# Mutating an antibody Fv against phosphocarrier protein HPr

The target was the phosphocarrier protein HPr from Planctomycetota.

Target sequence: MDKSATRRVVVSRPTGLHARPCVAVATMARRFRSKIKVRCHRQTVDASDVLQLLTLGAGQGTELVLLADGPDAEEALDALEQLFANDFVLPETFGKSAGGE

Starting Fv, numbered sequentially along each chain: VH: EVQLVQSGAEVKKPGESLKISCQAFGYNITSGTIEWIRQMPGQGLEWIGLIYPTTSVTNYNENFKGQATLSADKSSSTAYLQWSSLKASDTAMYFCARSAWAPYASYPLDYWGQGTMVTVSS VL: DVVMTQTPLSLPVTPGEPASISCTSGQSLLYSNGNTRLHWYLQKPGQSPKLLIYKVSNRASGVPDRFSGSGSGTDFTLKISRVEAEDVGVYFCSQVAHRQYTFGQGTKLEIK

A model of the two together, with the target as the first chain:
Amino acid sequence: MDKSATRRVVVSRPTGLHARPCVAVATMARRFRSKIKVRCHRQTVDASDVLQLLTLGAGQGTELVLLADGPDAEEALDALEQLFANDFVLPETFGKSAGGE
Amino acid sequence: EVQLVQSGAEVKKPGESLKISCQAFGYNITSGTIEWIRQMPGQGLEWIGLIYPTTSVTNYNENFKGQATLSADKSSSTAYLQWSSLKASDTAMYFCARSAWAPYASYPLDYWGQGTMVTVSS
Amino acid sequence: DVVMTQTPLSLPVTPGEPASISCTSGQSLLYSNGNTRLHWYLQKPGQSPKLLIYKVSNRASGVPDRFSGSGSGTDFTLKISRVEAEDVGVYFCSQVAHRQYTFGQGTKLEIK
């Protein structure tokens, strides 16, 4: 079943949302089956596309809206929210389940 | 091996403040969150809040906003819980714990500190 | 706030006998991909809690296979097929929603 959900996040990185954060966002977004978009003011881009993300030019303190549509929308938004809160550092267990197995 | 080591027990008077440390070993604390939980004597567990040490972004249990303050020093791999204006009812064991993070994570608290007993009495 | 209710609160058991602890949530914990964020912890006497079972039924590292978890939606169960003396302590279920944790009241398992 497809779900639609949104989540507000803030760019906490002093240098803003440039190449390395955009790669991290796209990398995380591609792990999910849901279609994920990022809205900054009136501009909405594909979260899985690094070049589109770069066009947002979002600086420190900018609020973005994450929009997800698909079967794992809530899980995708949870992961992306945490990516933003963790300064775009991908988890050490990326590609593996949590819990140490 | 992952280990969280907390500062020692404290005896406080009402109105005093508290600062407990939680130092992480065996992993980089910027790879997840540090969570804080308290346990009043003979009672269950209450989640206080979390911090992302990388950015100092926090999320608090609404019941403890204005009382608890979480902070972290990522260069020393240490997180802190501060509590302002202690009351006798804040007597509890205070734990730090970590949550590992992955795309489909379920956020179990997989490692816990040993606990810091805080006694607030006149 | 999601209320987690455990039964029983006190569970005296004869060694070698099975034990069962129930955990009920005030609202469904079912997520769209079956990733139910329901976990169990054991706090042995004088110790901090330790992760026992995560995501309903997955044993944490080092947990003996006599421990098993099951359930879905609002009703969850922790079972110990054959209680040993080392299993004494307080068992807590927990849920995670919007990155916030709530815990059941705890079930104190003790040897008769």
């Amino acid at each position: 079943m497809d779900k639609s959900a949104t989540r507000r996040v803030v760019v906490s990185r002093p240098t803003g949302l440039h190449a390395r954060p955009c790669v991290a966002v796209a990398t995380m977004a591609r792990r999910f089956r849901s279609k994920i978009k990022v809205r900054c003011h009136r501009q909405t881009v594909d979260a899985s596309d690094v070049l589109q993300l770069l066009t947002l030019g979002a600086g420190q303190g900018t609020e973005l809206v994450l929009l997800a549509d698909g079967p794992d929308a809530e899980e995708a938004l949870d992961a992306l929210e945490q990516l933003f809160a963790n300064d775009f550092v991908l988890p050490e267990t990326f590609g593996k389940s949590a819990g140490g197995e | 091996e992952v280990q969280l080591v907390q500062s020692g027990a404290e005896v406080k008077k009402p109105g005093e403040s508290l600062k407990i440390s939680c130092q992480a070993f065996g992993y980089n604390i910027t790879s997840g969150t540090i969570e804080w939980i308290r346990q009043m004597p003979g009672q269950g567990l209450e989640w206080i809040g979390l911090i992302y040490p990388t950015t100092s972004v926090t999320n608090y249990n609404e019941n403890f906003k204005g009382q608890a303050t979480l902070s972290a020093d990522k260069s020393s791999s240490t997180a802190y819980l501060q509590w302002s204006s202690l009351k006798a009812s804040d007597t509890a064991m205070y734990f730090c714990a970590r949550s590992a993070w992955a795309p489909y994570a379920s956020y179990p608290l997989d490692y816990w500190g040993q606990g810091t007993m805080v006694t607030v009495s006149s | 706030d999601v209320v987690m209710t455990q039964t029983p609160l006190s569970l005296p058991v004869t060694p070698g006998e099975p034990a069962s602890i129930s955990c009920t949530s005030g609202q469904s914990l079912l997520y769209s991909n079956g990733n139910t964020r329901l976990h169990w912890y054991l706090q042995k006497p004088g110790q901090s809690p330790k992760l026992l079972i995560y995501k309903v039924s997955n044993r944490a590292s080092g947990v003996p296979d006599r421990f098993s978890g099951s359930g879905s939606g609002t009703d969850f169960t922790l079972k110990i097929s054959r209680v040993e003396a080392e299993d004494v302590g307080v068992y807590f279920c927990s849920q995670v929603a919007h990155r916030q944790y709530t815990f059941g009241q705890g079930t104190k398992l003790e040897i008769k």

All structures and outcomes here are computed predictions that no experiment has verified.

## Trial 1: VH Y52L/VL Y31H

Predicted affinity for VH Y52L/VL Y31H was severely compromised. VH Tyr52, in CDR-H2, had hydrogen-bonded to target Gln82 and rested against Ala85 and Asn86, while VL Tyr31, in CDR-L1, had leaned on target Glu75. The variant could not be placed reliably, so its contacts and each mutation's share of the damage were unknown.

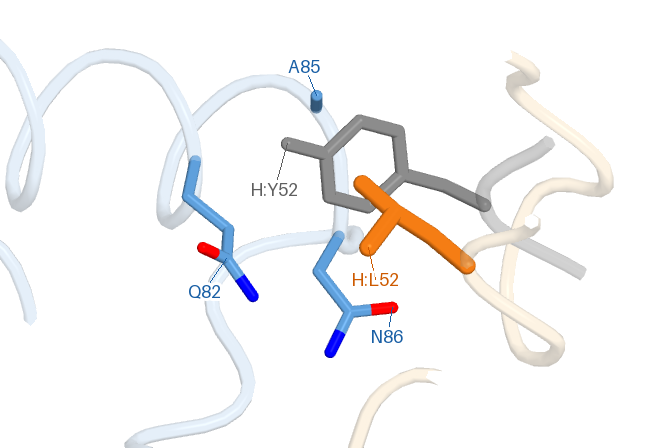
VH Y52L, with the old side chain in gray, the new one in orange, and target Gln82, Ala85 and Asn86 in blue. Throughout, dashed lines are the polar contacts of just the one model drawn; the text goes by what most predictions agree on, which may be fewer bonds.

## Trial 2: VH Y52G/VL R59H

Computationally, the Fv carrying VH Y52G/VL R59H bound far less favorably than the baseline, still the starting design. Glycine removed the ring and hydroxyl that had met target Gln82, whereas VL Arg59, in CDR-L2, had no lasting contact to lose. That made the tyrosine the likelier cause, although no trustworthy complex emerged.

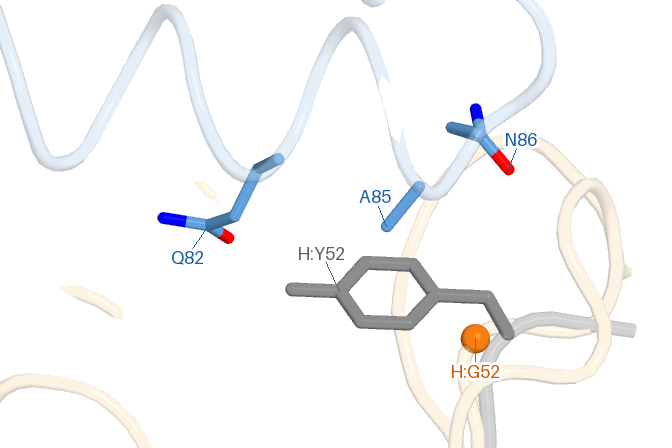
VH Y52G laid onto the earlier pose, beside target Gln82, Ala85 and Asn86.

## Trial 3: VH T54F/P103S

The VH T54F/P103S variant was expected to bind much more weakly than the baseline. VH Thr54, in CDR-H2, had hydrogen-bonded to target Asn86, and VH Pro103, in CDR-H3, had touched target Arg31, Phe32 and Phe94. A phenyl ring cannot make that bond, and serine may have loosened the loop, but the binding mode was too uncertain to check either idea.

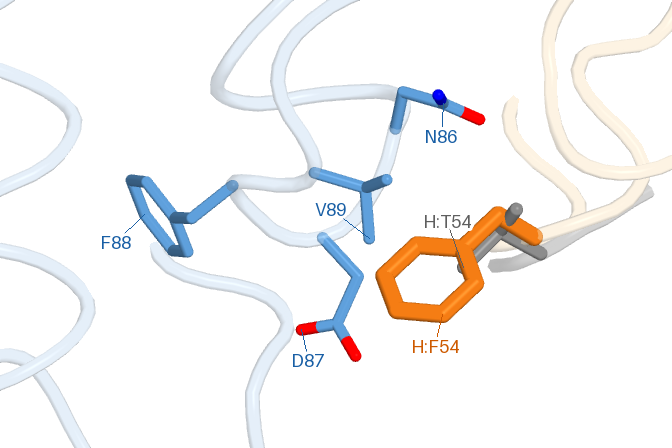
VH T54F laid onto the earlier pose, near target Asn86, Asp87, Phe88 and Val89.

## Trial 4: VH V57K/VL A97R

Set against the baseline, VH V57K/VL A97R was a stronger predicted binder, and both mutations were kept. In CDR-H2, VH Lys57 touched target Ala85 as valine had. In CDR-L3, where alanine had made no stable contact, VL Arg97 formed a salt bridge with target Glu74, despite the positive target Lys3 nearby. VL Asn33 also gained a hydrogen bond to target Glu75. The bridge plausibly helped, but neither mutation was tested alone.

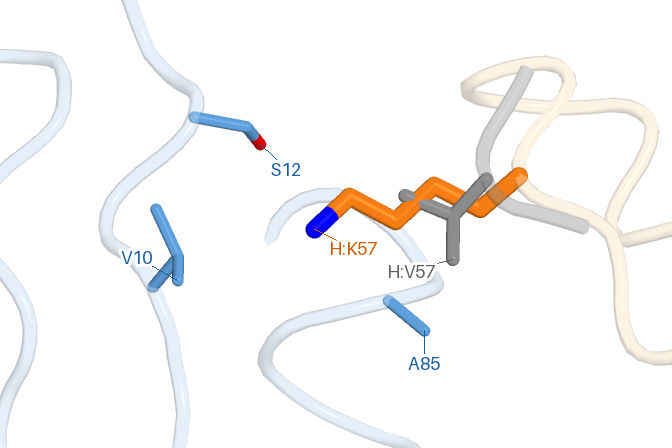
VH V57K with target Val10, Ser12 and Ala85.

## Trial 5: VH Y104L/VL N35T

As a variant of the new baseline, VH Y104L/VL N35T was modelled as a weaker binder. VH Tyr104, in CDR-H3, had lain against target Phe32 and Glu75 and hydrogen-bonded to Asp72; leucine held none of these. In CDR-L1, VL Thr35 only grazed target Glu75, where asparagine had made a hydrogen bond. The Fv shifted, and new bonds from VH Trp101 to the target backbone apparently did not compensate.

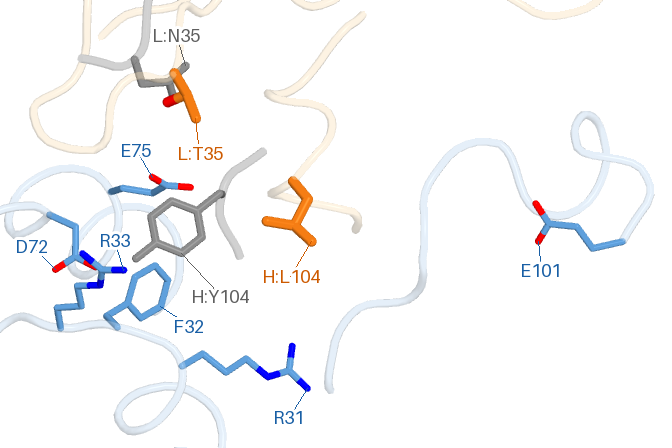
VH Y104L/VL N35T with target residues including Phe32, Asp72 and Glu75.

## Trial 6: VH Y104R/VL N33S

With VH Y104R/VL N33S, the Fv was predicted to bind more tightly and became the baseline. Replacing tyrosine, VH Arg104 kept contact with target Phe32, bonded to the Arg31 backbone and formed a salt bridge with Asp72. VL Ser33, in CDR-L1, retained asparagine's bond to target Glu75, touched Asp72 and made a backbone-to-backbone bond with Pro71. A positive charge and a compact polar residue both seemed suited to this acidic patch.

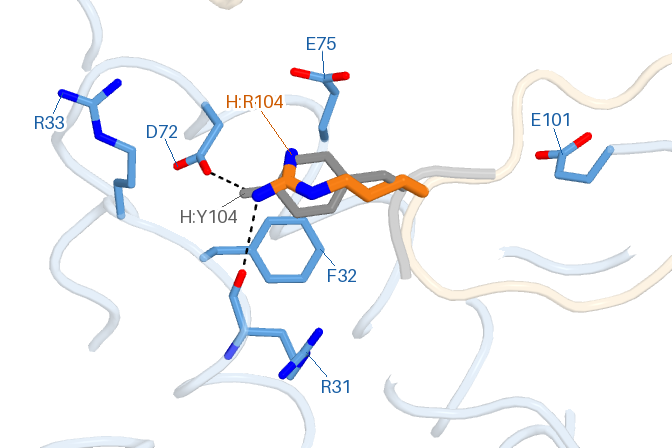
VH Y104R with target residues including Arg31, Phe32 and Asp72.

## Trial 7: VH P103V

Predicted affinity for VH P103V was essentially unaltered, so proline stayed. In this baseline it touched target Met28 and Pro91, while valine touched Met28, Arg31 and Phe32. One small nonpolar residue probably served as well as another.

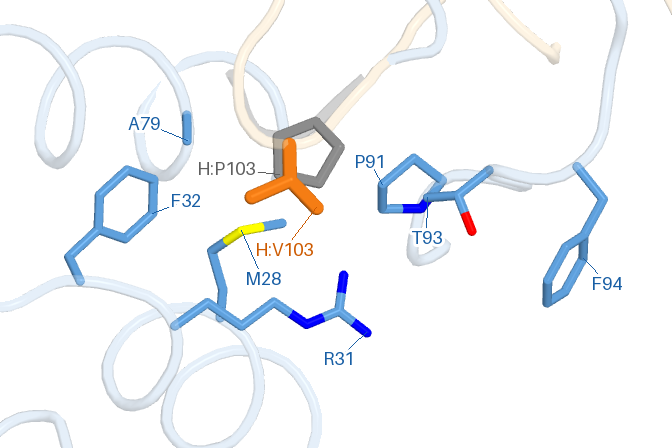
VH P103V with target residues including Met28, Arg31, Phe32 and Pro91.

## Trial 8: VH A105H/VL N35Y

Computationally, VH A105H/VL N35Y bound unfavorably compared with the baseline. Neither alanine nor histidine at VH 105, in CDR-H3, engaged the target consistently. VL Tyr35 rested on target Glu75 without asparagine's hydrogen bond, suggesting that bulk was a poor substitute for a well-placed donor.

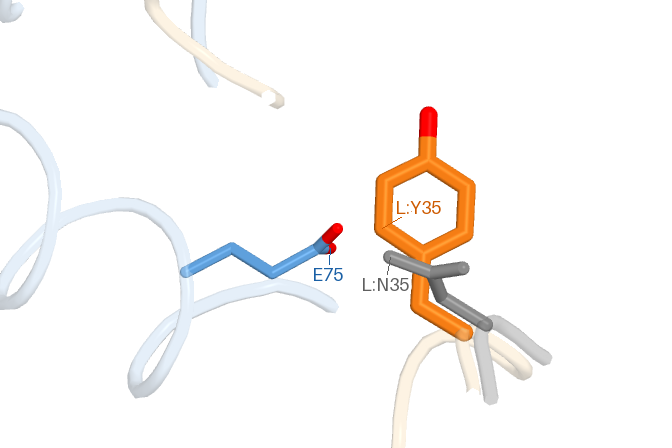
VL N35Y beside target Glu75.

## Trial 9: VH S106D/VL S33G

The VH S106D/VL S33G variant was expected to show weaker binding than the baseline. VL Gly33 bonded to target Pro71 and Glu75 through its backbone, but lacked serine's hydroxyl and its contact with Asp72. VH 106, in CDR-H3, had no regular partner before or after. The lost serine, or extra negative charge facing an acidic target, could have been responsible.

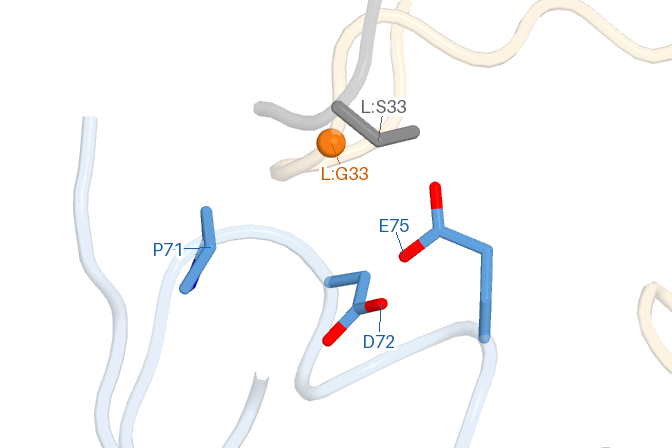
VL S33G with target Pro71, Asp72 and Glu75.

## Trial 10: VH T30N

Set against the baseline, VH T30N was a stronger computed binder and was carried forward. The contacts did not explain why. In CDR-H1, the backbone of VH Thr30 had bonded to target Asn86, which asparagine only brushed, and VH Thr55 lost its contact with the same residue.

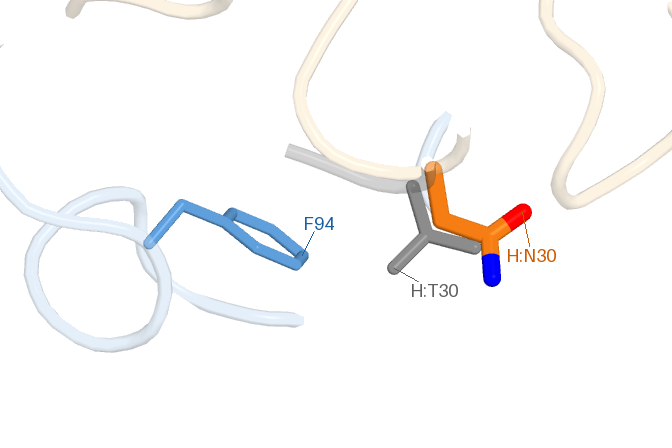
VH T30N with target Phe94.

## Trial 11: VL Y31Q/N35S

As a variant of the baseline, VL Y31Q/N35S was predicted to be a far weaker binder. VL Tyr31 had covered target Glu74 and Glu75, and VL Asn35 had bonded to Glu75; their replacements hardly reached those partners. The bridge from VL Arg97 to target Glu74 also vanished, so these contacts may have supported one another.

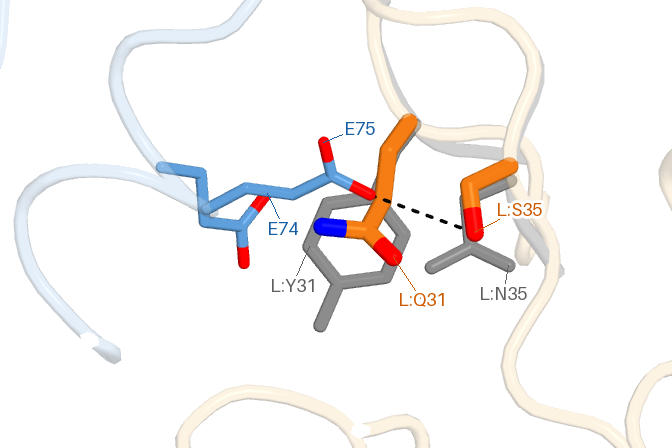
VL Y31Q/N35S with target Glu74 and Glu75.

## Trial 12: VH N28T/Y107R

With VH N28T/Y107R, the modelled Fv appeared to bind about as tightly, and the baseline stood. VH 28, in CDR-H1, had no stable contact either way. In CDR-H3, VH Arg107 gave up tyrosine's packing and hydrogen bond with target Gln82. The Fv shifted and lost the VL Arg97 salt bridge, perhaps offset by new bonds from VH Gly32 and Thr54 to target Asn86 and Ala85, respectively.

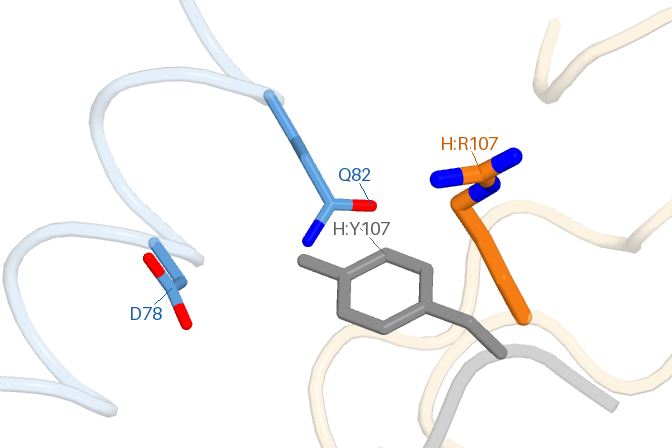
VH Y107R with target Asp78 and Gln82.

## Trial 13: VH S31F/D110N

Predicted affinity for VH S31F/D110N was about unchanged, and neither mutation was kept. In CDR-H1, VH Phe31 reached target Val89, Pro91 and Glu92, where serine had no lasting contact. In CDR-H3, VH Asn110 newly skimmed target Glu101. The extra contacts brought no evident net gain.

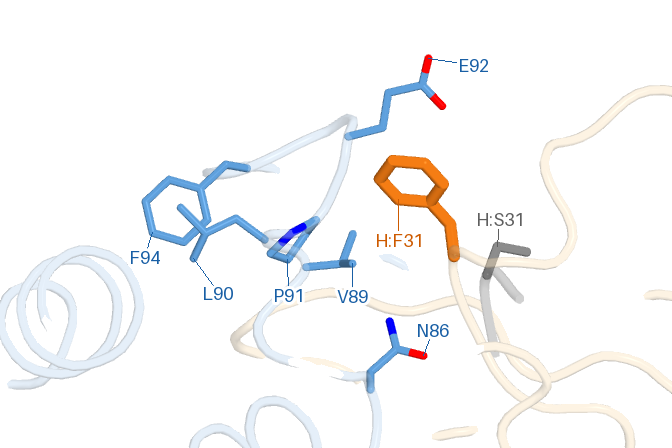
VH S31F with target residues including Val89, Pro91 and Glu92.

## Trial 14: VH S31Y/T33P

Computationally, VH S31Y/T33P bound more favorably than the baseline and replaced it. Unlike serine, VH Tyr31 lay against target Val89, Pro91 and Glu92. Nearby, VH Pro33 grazed target Gln82, which threonine had not engaged, while VH Trp101 and Pro103 lost some contacts. Phenylalanine had reached the same patch without a net gain, so the tyrosine hydroxyl or a proline-stiffened loop may have mattered.

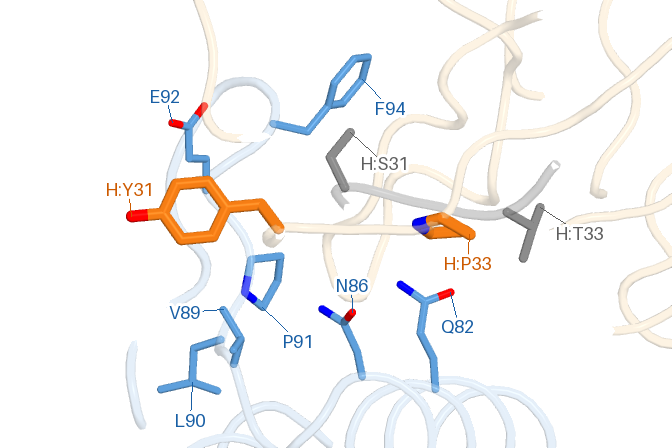
VH S31Y/T33P with target residues including Gln82, Val89, Pro91 and Glu92.

## Trial 15: VH Y52G

The VH Y52G variant was expected to bind far more weakly than the baseline. Glycine kept only a faint contact with target Ala85, losing tyrosine's hold on Gln82 and Asn86, and VH Thr54 lost its bond to target Asn86. New contacts from neighboring residues did not rescue it. This single mutation isolated the importance of VH Tyr52, which probably anchored CDR-H2 to the target helix.

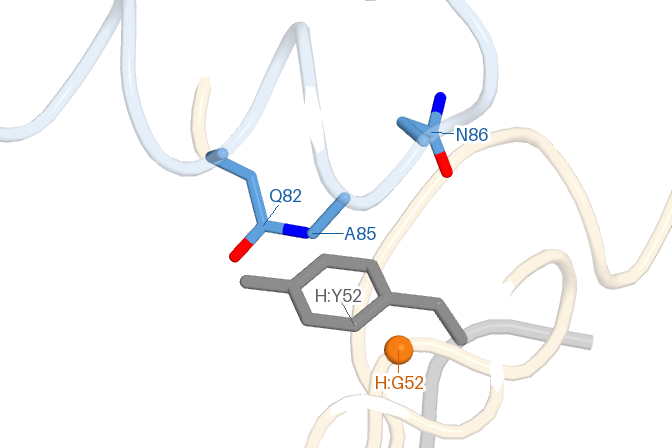
VH Y52G with target Gln82, Ala85 and Asn86.

## Trial 16: VH Y52K/VL Y31S

Set against the baseline, VH Y52K/VL Y31S was a much weaker predicted binder. The Fv shifted, and VH Lys52 traded tyrosine's contacts for salt bridges with target Asp78 and Glu81, close to the like-charged Arg7. VL Ser31 lost touch with target Glu74 and Glu75, and the bonds from VH Asn30 and Thr54 to target Asn86 broke. New charge pairs apparently could not replace the two rings.

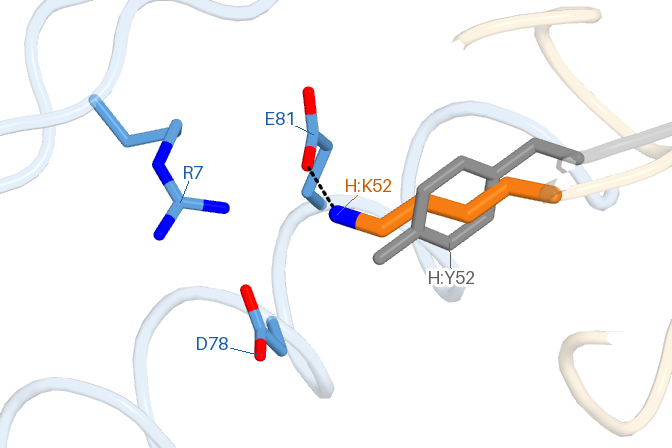
VH Y52K, with the old binder laid onto the new pose, near target Arg7, Asp78 and Glu81.

## The best design

The design from trial 14 was the best, with far stronger predicted binding than the start and a confidently modelled interface. It carried VH T30N/S31Y/T33P/V57K/Y104R and VL N33S/A97R.

Final Fv: VH: EVQLVQSGAEVKKPGESLKISCQAFGYNINYGPIEWIRQMPGQGLEWIGLIYPTTSKTNYNENFKGQATLSADKSSSTAYLQWSSLKASDTAMYFCARSAWAPRASYPLDYWGQGTMVTVSS VL: DVVMTQTPLSLPVTPGEPASISCTSGQSLLYSSGNTRLHWYLQKPGQSPKLLIYKVSNRASGVPDRFSGSGSGTDFTLKISRVEAEDVGVYFCSQVRHRQYTFGQGTKLEIK

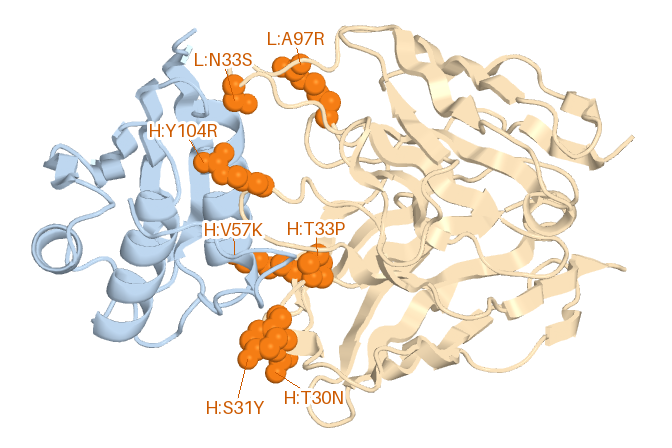
The final complex, with the target in pale blue, the Fv in pale orange and side chains that differ from the start as orange spheres.

## What HPr wants from a binder

Around target Gln82, Ala85 and Asn86, the predictions favored tyrosine at VH 52, supported by hydrogen bonds from VH Thr54 and Thr55. VH Trp101 and a small nonpolar residue at VH 103 covered target Met28 and Phe32. VH Tyr31, introduced with Pro33, extended the interface over target Val89, Pro91 and Glu92, and VH Asn30 helped for unclear reasons.

Along the target's acidic stretch from Asp72 to Asp78, they favored tyrosine at VL 31, the hydrogen-bond donors VL Ser33 and Asn35, and the positive VL Arg37 and Arg97. VH Lys57 and Arg104 each arrived in a favorable pair, although the Arg104 contacts did not persist in the final model.

The predictions argued most clearly against replacing VH Tyr52. Every variant that replaced VL Tyr31 or Asn35 also fared worse, though always with a second mutation. Added charge or bulk was favored only while these rings and hydrogen-bond donors stayed in place.